Mutating a minibinder against a valyl-tRNA synthetase tRNA-binding arm domain-containing protein

The binder covered a mostly helical surface of the target, where a cluster of arginines lay beside a patch of aliphatic and aromatic side chains. The target was a valyl-tRNA synthetase tRNA-binding arm domain-containing protein from Planctomycetota, and the binder was a 63-residue design with two helices. All structures and binding outcomes were computed from models, not measured.

Target sequence: MEVLHNIIRSARDIRASVNDYRGKAKQPSMRTLPAIAIRADAATCKLIETYRAFILPLAGCDTLTAAPDAPKPRGAMGRVMGALQVYAPVADLIDLAEVRKTDEARLAELKKSMARDAGKLASVDFVRNAKPEVVEQARQRMTELGAQIFALEEHLKELGS

Starting binder, the first working design: MSEFELTEEDLKLDIENNEKALKKFLKSSSGSGDSEEKREQKKVFLELYDDFQDETLYYNLKR

This is the structural model for those sequences.
């Protein structure tokens, strides 16, 4: 039941994101999301209806809708896994303009950190003289930062739609 | 990858969801005489429940 797992995981991830932004705005955490909207093929929609009563408590959402032609809600966060698309409207739960501002600031900090590590690795003196584990840690941090930058840039594109 | 930023509060809410779902399952799972369809639905629930219990244990230990 990988698809049901993915729906529940996506809803929990979205709630965690909502609560991160709410915490930064000094608002109480949401215990549940009011709604999720799911776009999936017809067979998956049947599965969702069969297991709706279990999905809701596991996912921490109050309602769900599922349809093959479900539109993306306005002001939503989402996860896309192939043909499966899980969305939650969040415009009433967080300030989307503040979310964008916060994400852009975080992106700038990540790029600054990556530039620092790149500068170290471009130094012949650092690479030759630093302990091997220190050089390897810098390479690993750059890989992690690159993944985080890519993910955050993709997230900002979603918010701009 | 949200697991690196999973807070103690996020983990607590995930655990609460697991427990709420189990309570609902136990209330609806009363007894013998289950049809084949109902037995399959119970099996699917238990697999999902086990997956999310293992996940929250993993994140709790990683903290």

Round 1. Carrying N18Q, L48V, F52V and E55W, the binder was predicted to bind far more weakly than the working design. Binder Leu48 had touched target Leu4, His5, Ile8 and Leu58, whereas valine reached only His5 and Phe54. Binder Phe52 had covered target His5, Ile8, Arg9 and Arg12, and valine kept just Ile8. The shorter side chains probably left this patch underfilled, and the set was dropped.

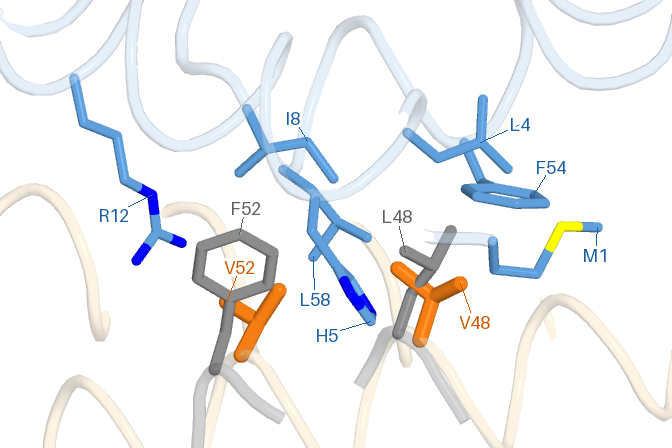
L48V and F52V near target His5, Ile8 and Leu58, with old side chains gray, new ones orange and target residues blue. Dashes in these pictures mark polar contacts in a single prediction; a bond that most other predictions lack is treated as absent in the text.

Round 2. With D10F, E16Q, N17H and Q41V engineered in, the binder was modelled as a much looser partner. Binder Glu16 had formed a salt bridge with target Arg31, and binder Asn17 had hydrogen-bonded to target Arg15 and the Pro57 backbone. The variant could not be placed reliably, so its contacts remained unknown.

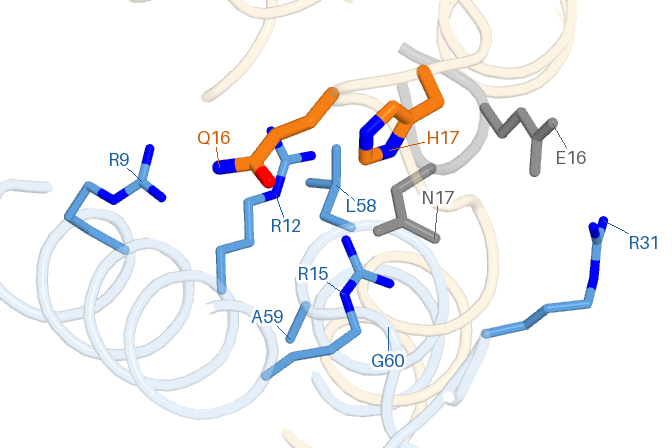
N17H and E16Q laid onto the earlier design's pose, near target Arg15, Arg31 and Leu58.

Round 3. My read on the prediction for E9K, N17D, N18D and Q41D: probably a large loss in affinity. Binder Asp17 formed salt bridges with target Arg12, Arg15 and Arg31, and binder Asp18 also paired with that Arg12. Binder residue 41 shifted from target Thr50 and Tyr51 to Phe54. The favorable-looking charge pairs did not explain the loss, although stripping water from adjacent carboxylates may have been costly.

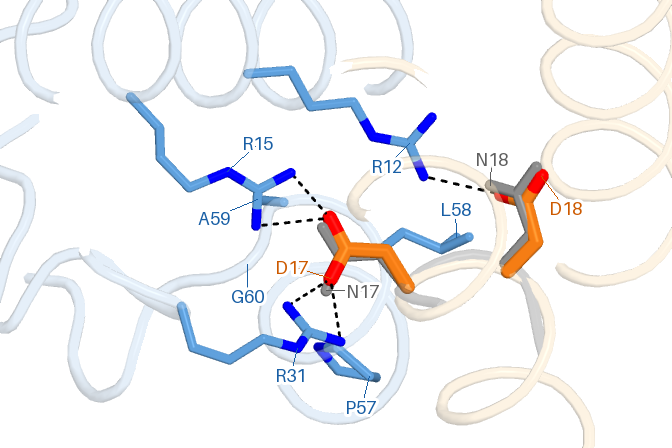
N17D and N18D with target Arg12, Arg15 and Arg31.

Round 4. The computed effect of E16F, F25Y, F45Y and L48Y on binding was strongly negative. The mutations removed an acidic partner of target Arg31 and added hydroxyls where the binder had met target Ile8, Phe54 and Leu58. Either change could have hurt, but no dependable pose emerged to check.

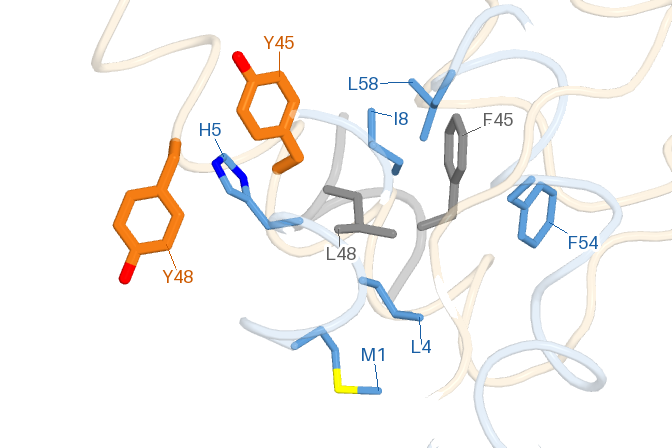
L48Y and F45Y overlaid on the earlier design's pose, near target Ile8, Phe54 and Leu58.

Round 5. Carrying L13F, D14Q, N17D and K24Q, the binder formed a stronger predicted interaction than the working design. Binder Asp17 replaced hydrogen bonds with salt bridges to target Arg15 and Arg31, while binder Gln14 gave up bridges to target Arg9 and Arg15 but hydrogen-bonded to Arg9. Binder Phe13 lay against target Ser29 and Arg31, and binder residue 24 moved from target Ala53 to Pro57. Relocating the negative charge may have suited the arginines, though N17D had also appeared in round 3, so context seemed to matter. This became the working design.

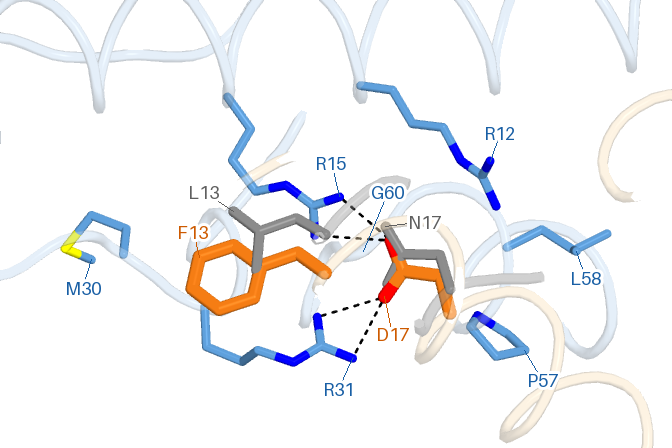
N17D and L13F beside target Arg15, Arg31 and Leu58.

Round 6. With E9P, E16V, L48V and E55A built in, the target was expected to find the binder a looser partner. Salt bridges from binder Glu16 to target Arg31 and from binder Glu55 to target Arg9 disappeared, as did binder Glu9's hydrogen bond to target Ser29. Binder Val48 again missed target Ile8 and Leu58. Both polar and nonpolar losses plausibly contributed.

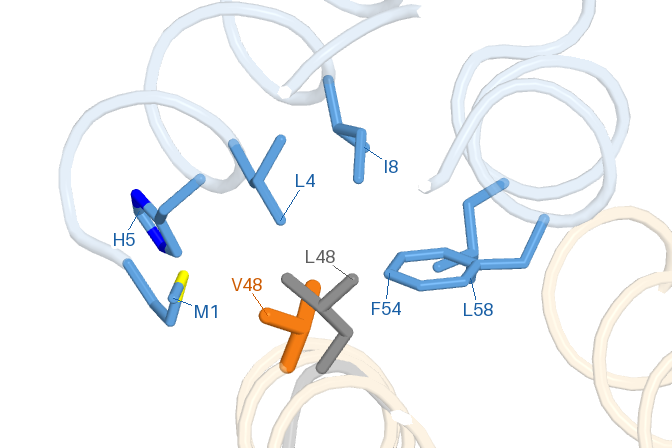
L48V among target Leu4, Ile8, Phe54 and Leu58.

Round 7. I read the model of E3K, F4Y, N18L and E47K as a probable loss in affinity. Binder Leu18 could not keep asparagine's hydrogen bond to target Arg12 and only grazed target Leu58. Binder Tyr4 gained a hydrogen bond to target Asp13 and binder Lys47 leaned on target Met1, apparently without compensating.

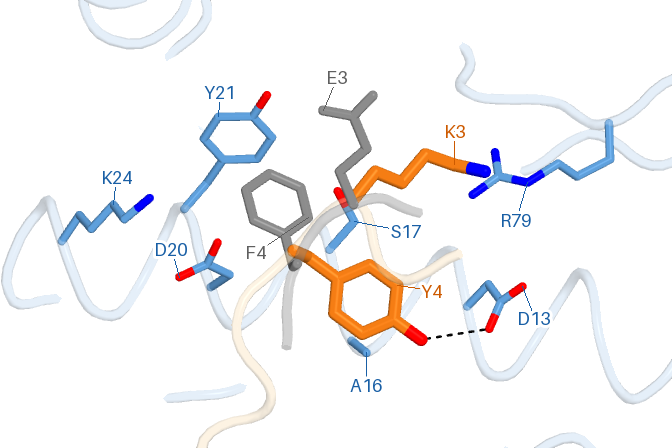
F4Y and E3K with target Asp13, Ala16, Ser17 and Asp20.

Round 8. The predicted effect of N18Q, F25T, F52D and E55Q on binding was sharply negative. Binder Asp52 exchanged the ring's broad packing for a salt bridge to target Arg12, and binder Thr25 scarcely reached target Phe54. Binder Gln55 held target Arg9 by a hydrogen bond instead of a salt bridge. The new charge pair seemed a poor substitute for aromatic surface.

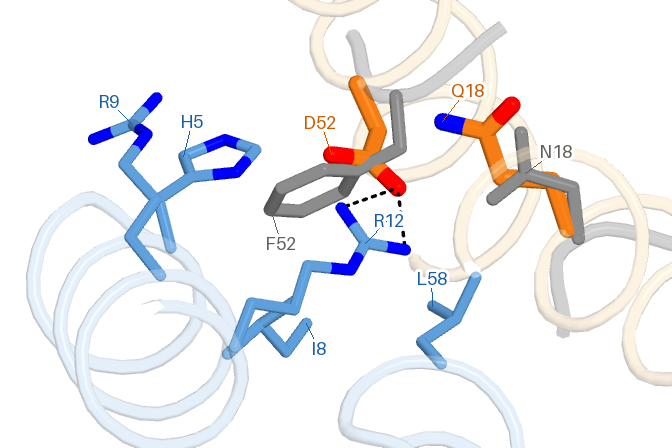
F52D and N18Q near target Ile8, Arg12 and Leu58.

Round 9. Carrying E3K, F4K, Q14F and I15L, the binder formed a weaker computed interaction than the working design. Binder Phe4 had rested on target Ser17, Asp20 and Tyr21, whereas lysine only hydrogen-bonded to Ser17. Binder Phe14 lay against target Arg12 and Arg15 but lacked glutamine's hydrogen bond to Arg9. Either loss could have mattered.

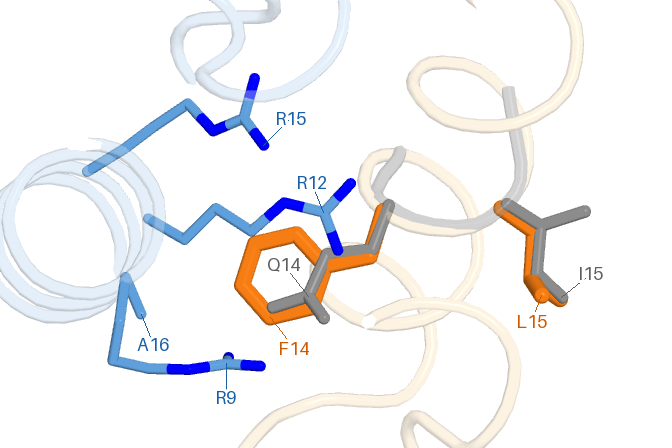
Q14F and I15L with target Arg9, Arg12 and Arg15.

Round 10. With E3K, F4Y, E8K and D10E introduced, the binder was predicted to be an essentially unchanged partner. Binder Glu10 kept contact with target Ala16 and added a salt bridge to Arg15, while the other mutated residues made no lasting contact. Tolerance of E3K and F4Y here suggested that N18L or E47K lay behind round 7. The working design stayed as it was.

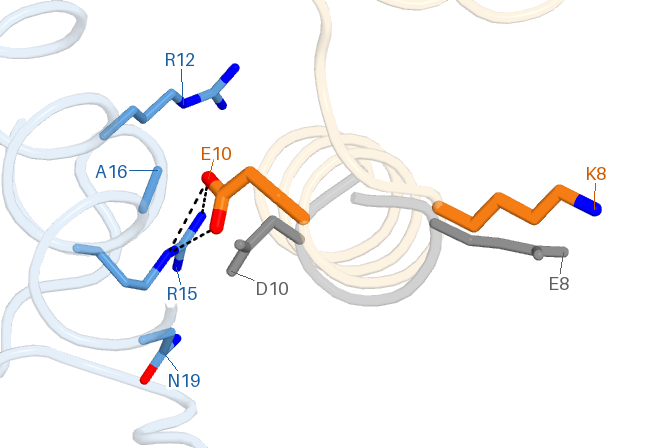
D10E and E8K with target Arg15, Ala16 and Asn19.

Round 11. My read on the model of F13M, V44W, F45D and F52V: probably a steep loss in affinity. Binder Val52 kept target His5 and Ile8 but lost Arg9 and Arg12. Binder Asp45 set a charge against target Tyr51 and Phe54, likely an unfavorable environment. Binder Trp44 reached the same partners as valine, and binder Met13 traded target Ser29 for Arg15.

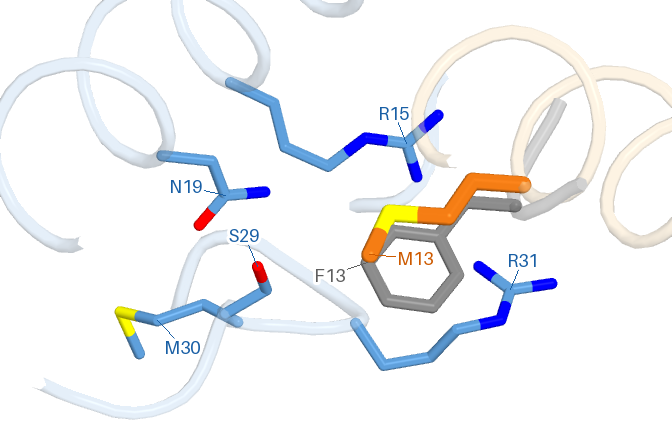
F13M beside target Arg15, Ser29 and Arg31.

Round 12. The modelled effect of F13Y, F25H, L48F and D51E on binding was strongly negative. Binder His25 lost target Phe54, and binder Phe48 touched target Met1, Leu4 and His5 but no longer Ile8 or Leu58. Shape therefore seemed to matter at position 48, beyond bulk. Binder Glu51 gained a hydrogen bond to target His5, apparently too little in return.

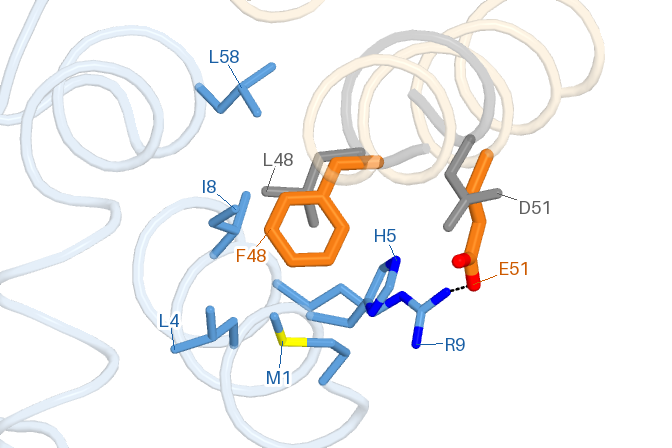
L48F and D51E near target Met1, Leu4, His5 and Ile8.

Round 13. Carrying M1Q, E3K, F4Y and Q41D, the binder roughly matched the working design in predicted affinity. Binder Asp41 touched target Phe54 as glutamine had, and the mutated N-terminal residues made no stable contact. This suggested that binder Phe4's packing was dispensable. The set was not kept.

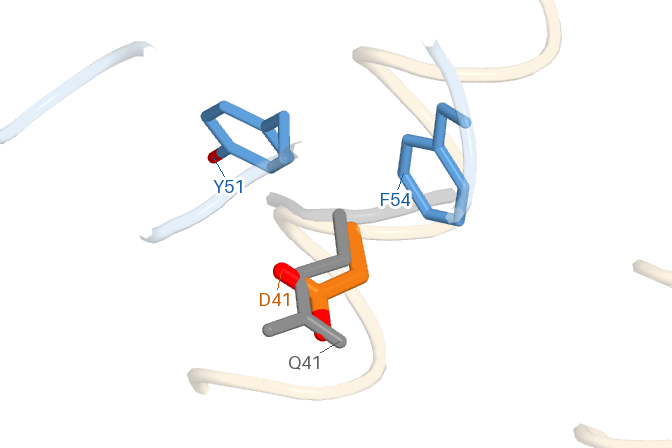
Q41D with target Tyr51 and Phe54.

Round 14. With M1Q, E3K, L6Y and N18Q engineered in, the target was expected to find the binder a tighter partner. Binder Leu6 had only brushed target Ala16, whereas tyrosine settled against it and hydrogen-bonded to target Asp13. Binder Gln18 kept the hydrogen bond to target Arg12 and, being longer, also reached Leu58. Since M1Q and E3K made no lasting contact and had featured in neutral round 13, L6Y and N18Q were the likelier contributors, though neither was isolated. All four entered the working design.

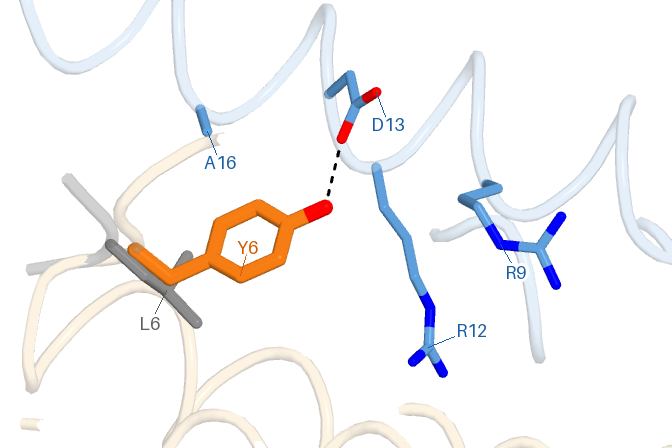
L6Y beside target Asp13 and Ala16.

Round 15. I read the prediction for F45L, L48Y, F52H and E55Q as probably a large loss in affinity. Binder His52 retained target His5 but lost Ile8 and Arg12, and binder Gln55 let go of target Arg9. Binder Leu45 and Tyr48 kept their old partners and added others, so the visible damage lay at positions 52 and 55.

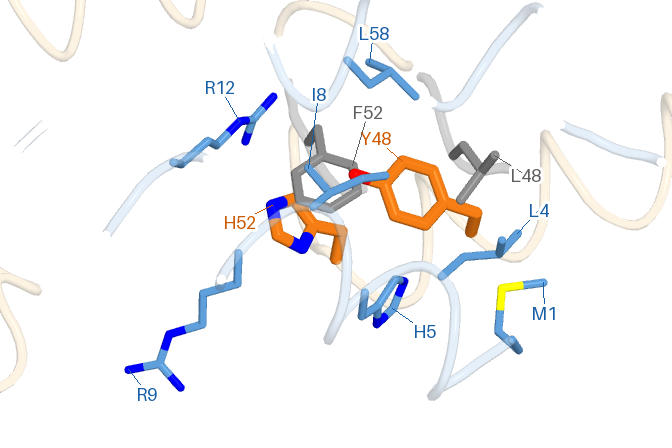
L48Y and F52H among target His5, Ile8, Arg12 and Leu58.

Round 16. The computed effect of I15K, S35T, L46W and L61S on binding was negative. None of these binder positions contacted the target consistently, before or after, so direct contacts offered no explanation. Binder Gln18 and Leu48 both lost target Leu58, perhaps through a shift in how the helices sat.

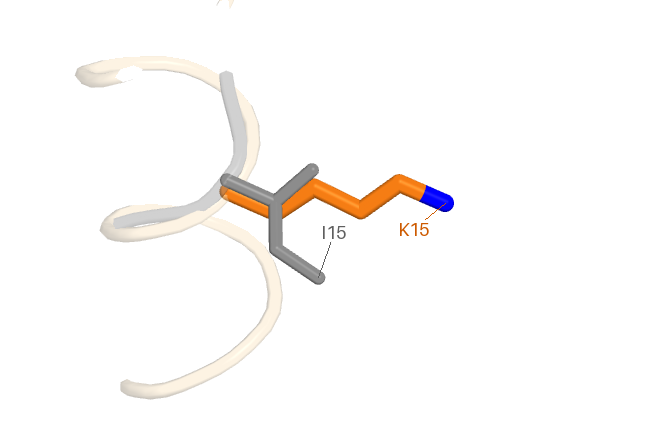
I15K, with no target residue close enough to be drawn.

The best design overall came from round 14 and was predicted to bind better than the start, with a confidently modelled interface. It combined L13F, D14Q, N17D and K24Q with M1Q, E3K, L6Y and N18Q.

Final binder: QSKFEYTEEDLKFQIEDQEKALKQFLKSSSGSGDSEEKREQKKVFLELYDDFQDETLYYNLKR

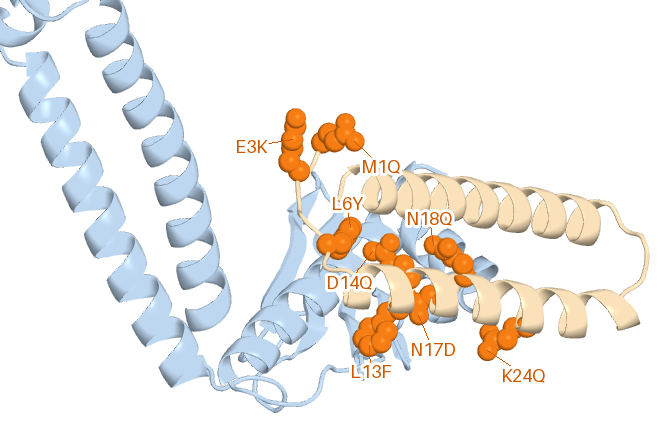
The whole final complex, with the target pale blue, the binder pale orange and side chains that differ from the start as orange spheres.

Because mutations came in groups, the preference at each position remained an inference. On the nonpolar patch, the predictions favored binder Leu48 against target Leu4, His5 and Leu58, binder Phe52 across target His5, Ile8 and Arg12, and binder Phe25 and Phe45 on target Phe54. Every set that altered one of these was predicted to bind more weakly, whether the replacement was smaller, larger or more polar.

Around the arginines, the predictions favored acids at binder positions 16, 17 and 55, pairing with target Arg31, Arg15 and Arg9, and neutral glutamines at binder positions 14 and 18 beside target Arg12. They also favored aromatics nearby, with binder Phe13 on target Arg31 and binder Tyr6 hydrogen-bonding to target Asp13. They argued against adjacent aspartates at binder positions 17 and 18, against removing the acids at 16 and 55, and against trading close nonpolar packing for an extra salt bridge.